# Binder swaps against a Caldicellulosiruptor glycogen-binding domain protein

The surface covered by the starting binder was a spread of strands and loops, with exposed aliphatic and aromatic side chains lying among many acidic ones. It belonged to an AMP-activated protein kinase glycogen-binding domain-containing protein from Caldicellulosiruptor, and the sequence used may represent just one domain.

Target sequence: MKYRFECTFLEAERVYLEIISEKTGKKYIPMTRGDDSFVCELDLNPSDIYRYIFVIDDNIRLIDWAAPFTLPTEDGQIFSCIAINANGEILTYDFEPSIYVKDFSFCNDTVESGKLIYKRAFSRKDEKVCVRIEYKDVLGFHQSSILWYKPNGEFFVQSSGIVWSDDEGMDNITEWHYIQISDEMPTGKWKVKFFIDGLYILEDYFVITPSVYGIESGILKTNV

Starting minibinder, 63 residues: MIKLKVEIEASNTDKIAEIIEKVEGDIFLKPKKKDGKFFVVLILEVDEDDEELIEKIYEIVSR

Modelled complex:
Amino acid sequence: MKYRFECTFLEAERVYLEIISEKTGKKYIPMTRGDDSFVCELDLNPSDIYRYIFVIDDNIRLIDWAAPFTLPTEDGQIFSCIAINANGEILTYDFEPSIYVKDFSFCNDTVESGKLIYKRAFSRKDEKVCVRIEYKDVLGFHQSSILWYKPNGEFFVQSSGIVWSDDEGMDNITEWHYIQISDEMPTGKWKVKFFIDGLYILEDYFVITPSVYGIESGILKTNV
Amino acid sequence: MIKLKVEIEASNTDKIAEIIEKVEGDIFLKPKKKDGKFFVVLILEVDEDDEELIEKIYEIVSR
């Protein structure tokens, strides 16, 4: 059957479809840039299961929010899936998958404690930049992803997680993402872009301040 | 016709592919997590009198 794959990450220079069939093996297929998305079309065989993911600029991995279903793997990865029976019918969940973001906040730690501090400004003395995310109405397996961007706009790293529930749903799931602060990370305004199942949800910012910029270091001691 | 439920570790897509090849009835999926591992529950519509098919399904799952 003909199946159209679509990735809406238009900021990319290149998008590849990584697709793995149990019967035909792994393929890595360049997608064609159109007006609204990168696209490719494949003929998929019946009686098989396909796992796939979009590989963006060789370093970003986002699943497809339009996929029939989603499966995690043992190594903590997650793939979009298309399973086709002998009659050419696509398998689905017996429920409607859902996930809603209730809160998205920068903080100092990944532990729910009385020492948890919500903040947007970090110094090189901080250990890490953390994001705390609360979800509601979670049904199915979902990919959470944060793309972290330097002040100059250059991509830095992707963090990903698996957020899931069975067919009964959950109203209160908390997830943390973080990056370690190092001397190689430039000061300035950093941007994050948050994706669920490859769908853009929001963007936000945090700041890394200069460690040498401080009143205690002597700026106010100009008389000396 | 009955609804046969089987649990497969989510990474074992080879087992899922073998089952969908043999089952002509409806197939649905549910997520599950057990002992820190992700599973899929397959809900298979099969003829309860097709003992050979049911036995083959269990052989695939137990492998």

The binder's first helix lay against target Glu22, Lys23 and Ser47 through Ile49. Its second strand ran past target Leu91, Asp94 and Phe95 toward Trp164, while its third met target Leu71, Pro72 and Phe141.

All structures and binding outcomes here were computed, not measured. Each step made one or two swaps in the binder, starting from the best design so far, called the reference.

## Step 1: p.Ile20Glu and p.Glu21Ser

With p.Ile20Glu and p.Glu21Ser, the binder was predicted to bind the target less readily. Binder Ile20 had rested against target Ser47 and Asp48, and binder Glu21 had formed a salt bridge with target Lys23. The variant could not be placed reliably. An acid near target Asp48 or the missing bridge could have been responsible, and neither swap was kept.

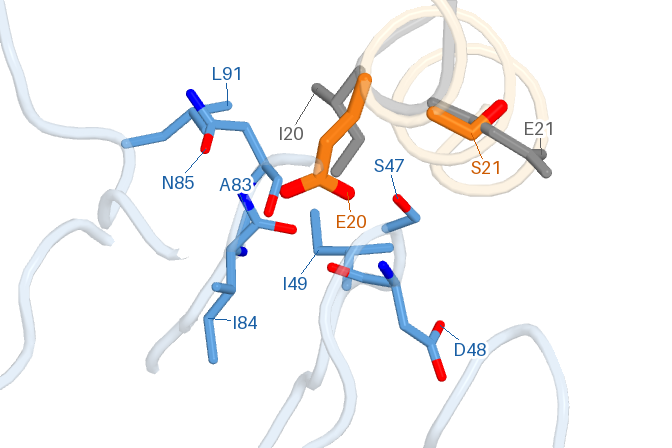
The p.Ile20Glu and p.Glu21Ser swaps, with old side chains in gray, new ones in orange, and target residues including Ser47, Asp48 and Ile49 in blue. Throughout, dashed lines are the polar contacts of just the one model drawn; some don't hold up in repeat predictions, and the text doesn't count them.

## Step 2: p.Lys32Gln

The change was p.Lys32Gln, and the computed verdict was neutral for binding. Lysine had only grazed target Phe141 and Trp164, and glutamine grazed Phe141 alone, so little seemed to depend on this side chain. The reference stood.

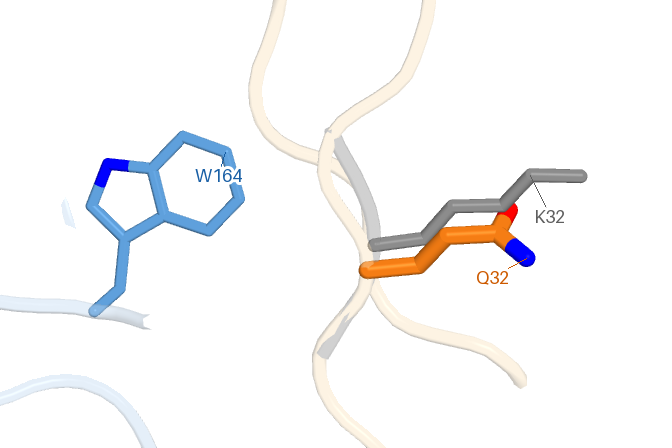
The p.Lys32Gln swap beside target Trp164.

## Step 3: p.Phe38Trp

The p.Phe38Trp variant probably bound about equally well, according to the prediction. Both rings lay against target Pro72, Phe141, Ile162 and Trp164. The larger aromatic found no new partner and was not adopted.

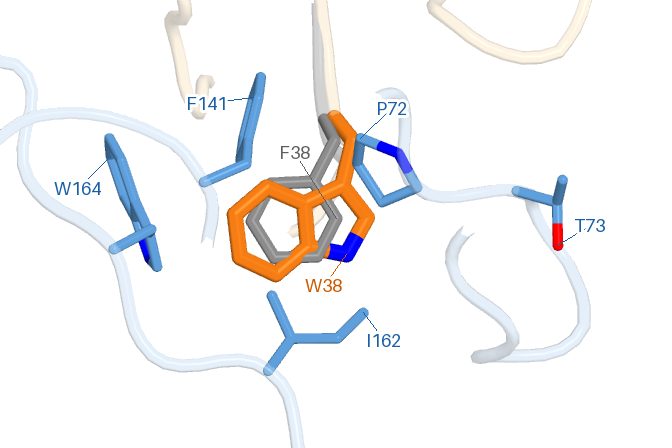
The p.Phe38Trp swap among target Pro72, Phe141, Ile162 and Trp164.

## Step 4: p.Val40Lys

The p.Val40Lys variant was expected to bind far less tightly than the reference. Valine had contacted target Leu71 from the third strand, whereas lysine yielded no dependable model of the complex. A charge was plausibly hard to accommodate against this hydrophobic patch, and valine stayed.

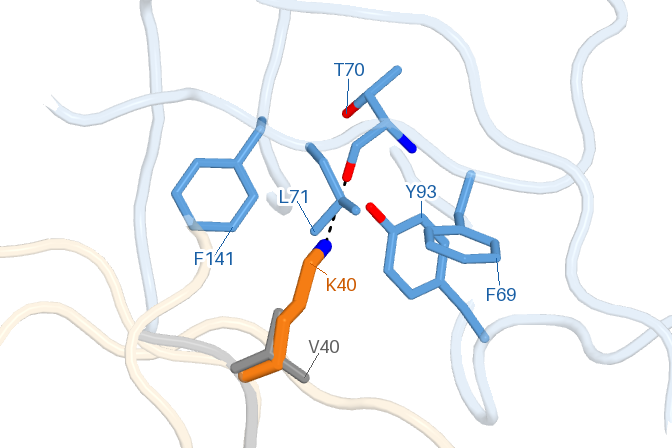
The p.Val40Lys swap with target Phe69, Leu71, Tyr93 and Phe141.

## Step 5: p.Pro31Thr

The p.Pro31Thr swap rendered the binder neither more nor less potent in predicted binding. Proline had touched target Phe95, Gly140, Phe141 and Asp166, of which threonine retained only Phe141. Binder Lys30 moved its salt bridge from target Asp167 to Asp94. The contacts did not explain why the smaller footprint was tolerated. Proline was retained.

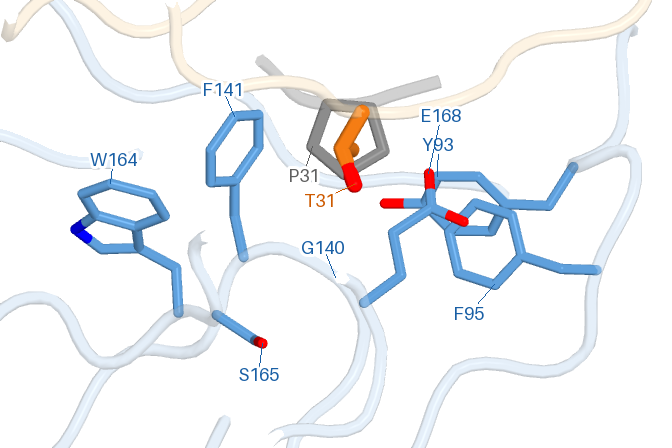
The p.Pro31Thr swap near target Phe95, Gly140 and Phe141.

## Step 6: p.Leu29Asn

Carrying p.Leu29Asn, the binder was modelled as binding much as before. Leucine had leaned on target Phe69, Leu91 and Thr92, while asparagine met Tyr93 and Phe141. Binder Ile27 reached target Phe69, and binder Glu24 gained a hydrogen bond to target Asn87. These may have offset losses such as the salt bridge from binder Lys30 to target Asp167. The reference was unchanged.

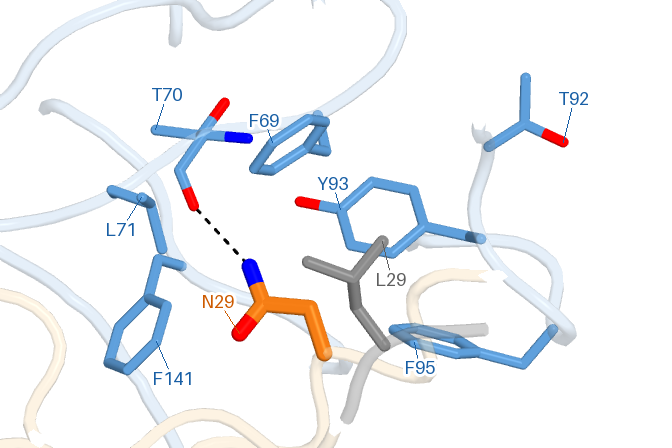
The p.Leu29Asn swap with target Phe69, Thr92, Tyr93 and Phe141.

## Step 7: p.Ala17Asp and p.Val40Tyr

For p.Ala17Asp with p.Val40Tyr, the predicted verdict was destabilizing for binding. The aspartate kept alanine's contact with target Glu22, added Ile49 and formed a salt bridge with Lys23, but sat near the like charge of Asp48. The tyrosine exchanged target Leu71 for Phe69, Thr70, Tyr93 and Phe141, hydrogen bonding to Tyr93 and the Thr70 backbone.

Elsewhere, binder Leu29 lost target Leu91, and binder Lys30 lost its salt bridge. Repulsion or crowding may have outweighed the new contacts, and the pair was dropped.

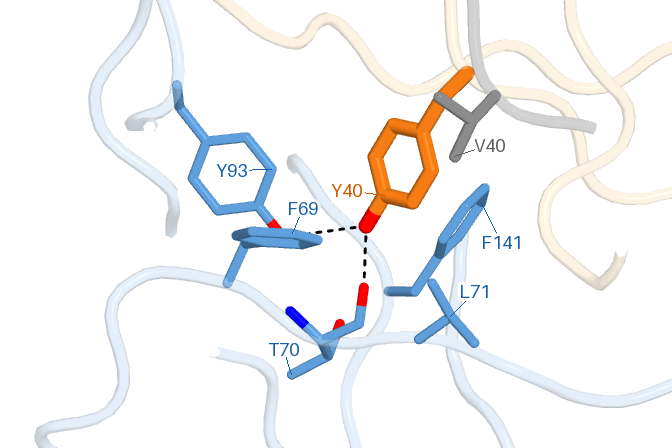
The p.Val40Tyr swap among target Phe69, Thr70, Leu71, Tyr93 and Phe141.

## Step 8: p.Phe38Lys

The p.Phe38Lys variant probably bound far better, as modelled, and became the reference. Lysine kept the ring's contacts with target Pro72, Phe141 and Trp164 while giving up Ile162. Binder Ser11 now reached target Thr73, binder Val40 reached target Phe141, and binder Lys33 gained a backbone hydrogen bond to target Asp166, although binder Leu29 lost target Leu91.

Lysine's flexible methylene chain can lie along rings, and its charge complements an acidic target. Either property may have let the binder settle better than phenylalanine or tryptophan had.

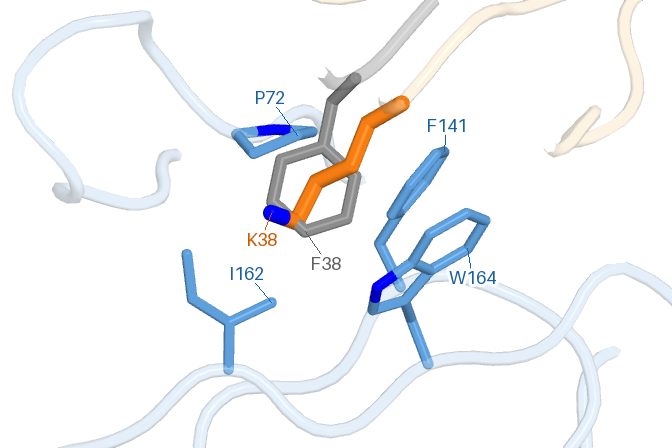
The p.Phe38Lys swap among target Pro72, Phe141, Ile162 and Trp164.

## Step 9: p.Ile20Leu

The p.Ile20Leu variant was expected to bind more tightly than the reference, and it was carried forward. Isoleucine had by then been touching target Ser47 and Leu91, whereas leucine met Ser47, Asp48, Ala83 and Asn85. Moving the branch one carbon farther from the backbone apparently fitted these target strands better.

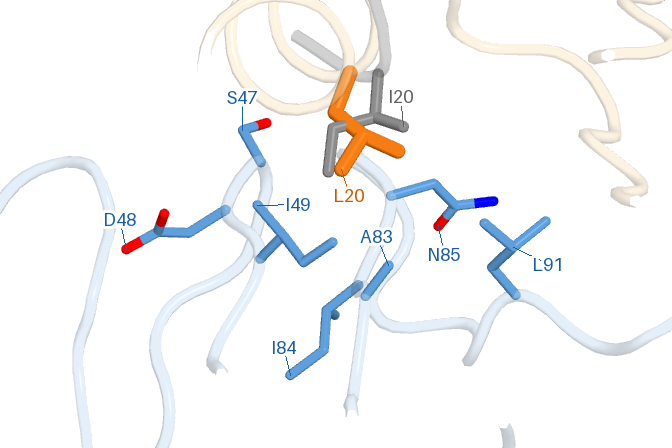
The p.Ile20Leu swap with target Ser47, Asp48, Ala83, Asn85 and Leu91.

## Step 10: p.Ala10Val and p.Pro31Gln

Together, p.Ala10Val and p.Pro31Gln rendered the binder far less potent in predicted binding. Binder Ala10 had sat against target Pro72 and Phe141, and binder Pro31 against target Phe95, Gly140, Phe141 and Asp166. No trustworthy arrangement emerged, and both swaps were discarded. The earlier tolerance of threonine at binder position 31 hinted at crowding by the valine, but glutamine could also have been at fault.

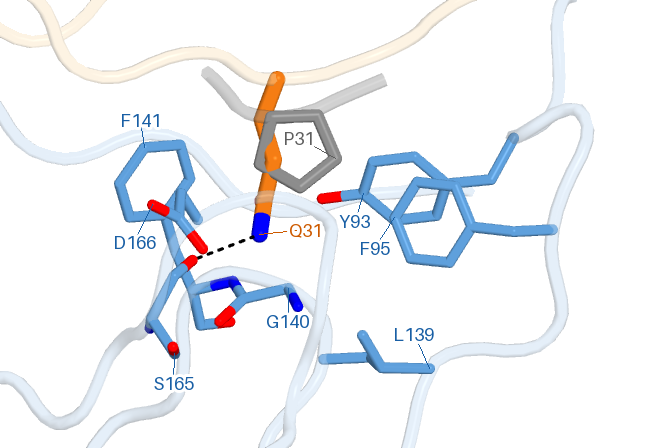
The p.Pro31Gln swap near target Phe95, Gly140, Phe141 and Asp166.

## Step 11: p.Glu24Lys and p.Phe28Lys

With p.Glu24Lys and p.Phe28Lys, the binder was predicted to bind more readily, and both swaps entered the reference. Binder Lys24 preserved the backbone hydrogen bond to target Asn87. Binder Lys28 kept phenylalanine's contact with target Asp94 and added Tyr93, while binder Asp26 no longer lay close to target Glu89. Added positive charge plausibly suited this acidic stretch, though neither lysine formed a salt bridge and their effects could not be separated.

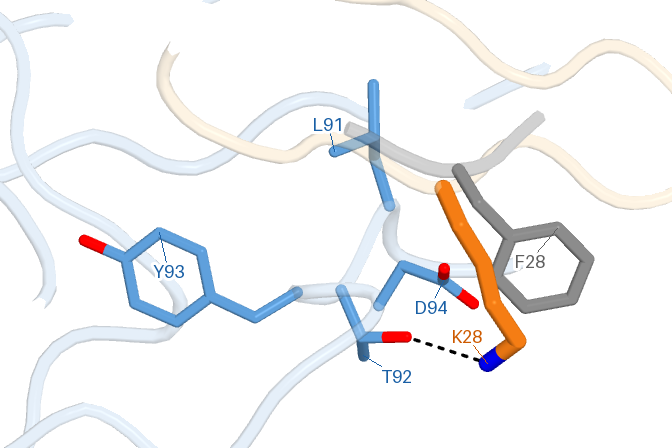
The p.Phe28Lys swap alongside target Leu91, Thr92, Tyr93 and Asp94.

## Step 12: p.Asp14Lys

The swap was p.Asp14Lys, and the modelled verdict was neutral for binding. Aspartate had made a backbone hydrogen bond to target Glu22 despite their like charges, whereas lysine hardly reached that residue. Relief of repulsion may have balanced the lost bond. Aspartate remained.

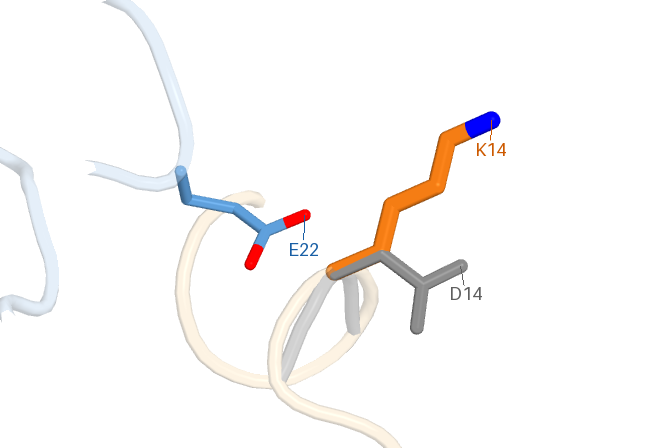
The p.Asp14Lys swap beside target Glu22.

## Step 13: p.Leu29Lys

By prediction, the p.Leu29Lys variant probably bound far worse. In the reference, leucine nestled against target Phe69, Leu91 and Tyr93, and its backbone hydrogen bonded to those of target Thr92 and Asp94. The lysine variant had no reliable placement and was rejected. Since neutral asparagine had been tolerated in the starting design, charge or length seemed a likelier cause than polarity alone.

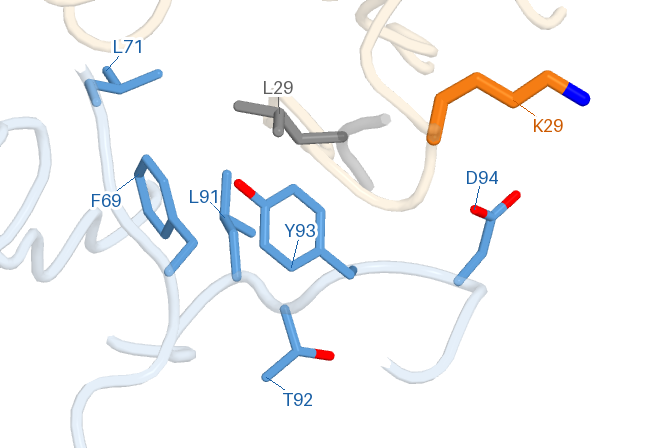
The p.Leu29Lys swap with target Phe69, Leu91, Thr92, Tyr93 and Asp94.

## Step 14: p.Ser11His and p.Asp14Asn

The variant with p.Ser11His and p.Asp14Asn was expected to bind about as well as the reference. Histidine touched target Thr73 and Glu74 as serine had. Asparagine only brushed target Glu22, shedding both the hydrogen bond and the repulsion. Binder Ala10 gained target Phe141, and target Leu91 passed from binder Leu29 to binder Leu20. These exchanges apparently evened out, and neither swap was kept.

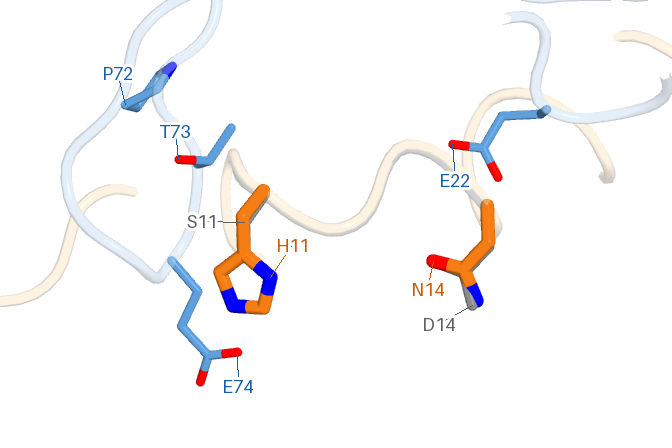
The p.Ser11His and p.Asp14Asn swaps with target Glu22, Pro72, Thr73 and Glu74.

## Step 15: p.Lys38Val and p.Val40Leu

The pair p.Lys38Val and p.Val40Leu rendered the binder less potent in computed binding. The short valine held target Pro72 but lost Phe141 and Trp164, and the leucine met target Leu71 in place of Phe141. Binder Ala10, Ser11 and Thr13 also lost contacts while binder Leu20 and Glu21 gained some. This suggested that the binder had shifted as its hold on the aromatic patch loosened. The reference stood.

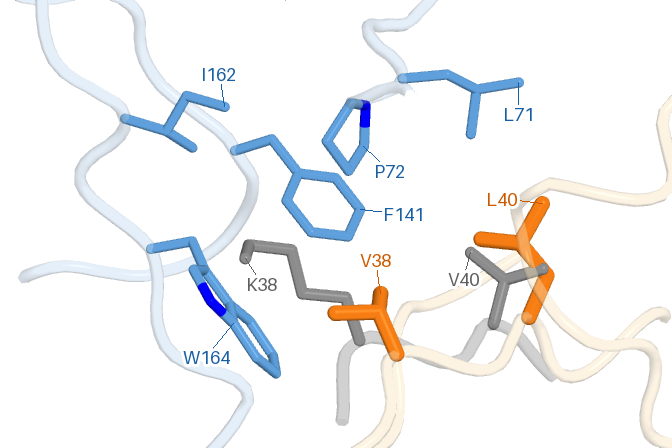
The p.Lys38Val and p.Val40Leu swaps among target Leu71, Pro72, Phe141 and Trp164.

## Step 16: p.Thr13Leu and p.Leu20Ile

Bearing p.Thr13Leu and p.Leu20Ile, the binder was predicted to bind less readily. Binder Leu13 touched target Glu22, Ile49 and Arg51 but lacked threonine's hydrogen bond to Glu22. Binder Ile20 kept target Ser47 and traded Asp48, Ala83 and Asn85 for Ile49 and Leu91. Binder Ile16 and Glu21 also lost their packing against target Ile49 and Lys23, respectively. Reversing step 9 might alone have explained the decline, leaving the hydrogen bond's value uncertain. Both swaps were set aside.

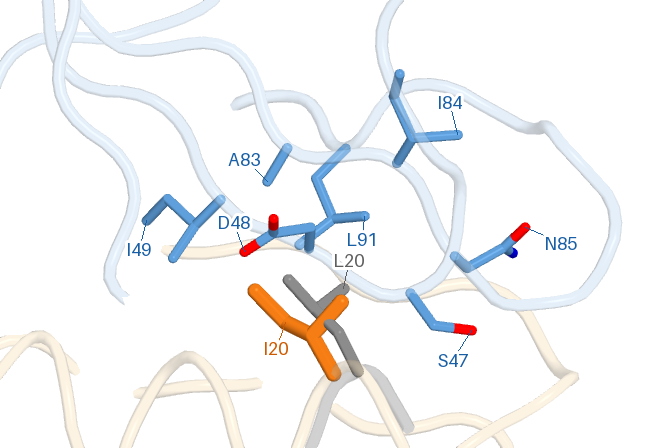
The p.Leu20Ile swap with target Ser47, Asp48, Ile49, Ala83, Asn85 and Leu91.

## The design with p.Ile20Leu, p.Glu24Lys, p.Phe28Lys and p.Phe38Lys

The best design was the reference established in step 11. It was predicted to bind far better than the starting design, and its interface was modelled with confidence.

Final sequence: MIKLKVEIEASNTDKIAEILEKVKGDIKLKPKKKDGKKFVVLILEVDEDDEELIEKIYEIVSR

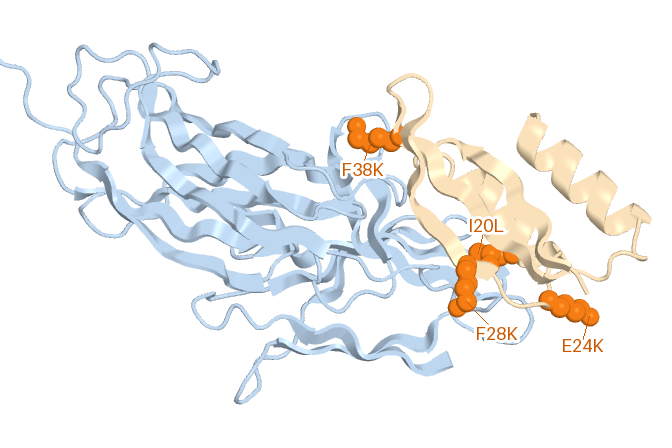
The whole final complex, with the target in pale blue, the binder in pale orange and the side chains that differ from the start as orange spheres.

## What the predictions favored for this target

The clearest preferences were for lysine at binder position 38, lying against target Pro72, Phe141 and Trp164, and leucine at binder position 20, reaching target Ala83 and Asn85. Each was supported by a single swap. Lysines at binder positions 24 and 28 were favored as a pair along the acidic target loop that ran from Asn87 to Asp94.

Between these sites, the modelled interface rested on uncharged residues. Binder Leu29 combined hydrophobic packing with backbone pairing, and compact binder Val40 met target Phe141. Lysine was strongly disfavored at both positions and made no clear difference at binder position 14, so positive charge helped only in particular places. Binder positions 11, 14 and 32 tolerated the swaps tried.

On the weaker evidence of paired swaps, the predictions favored keeping the binder's small Ala10 and Ala17, its hydrogen-bonding Thr13 and its salt-bridging Glu21. With the same caution, they argued against an acid at binder position 20, glutamine at 31, a short side chain at 38 and added bulk at 40.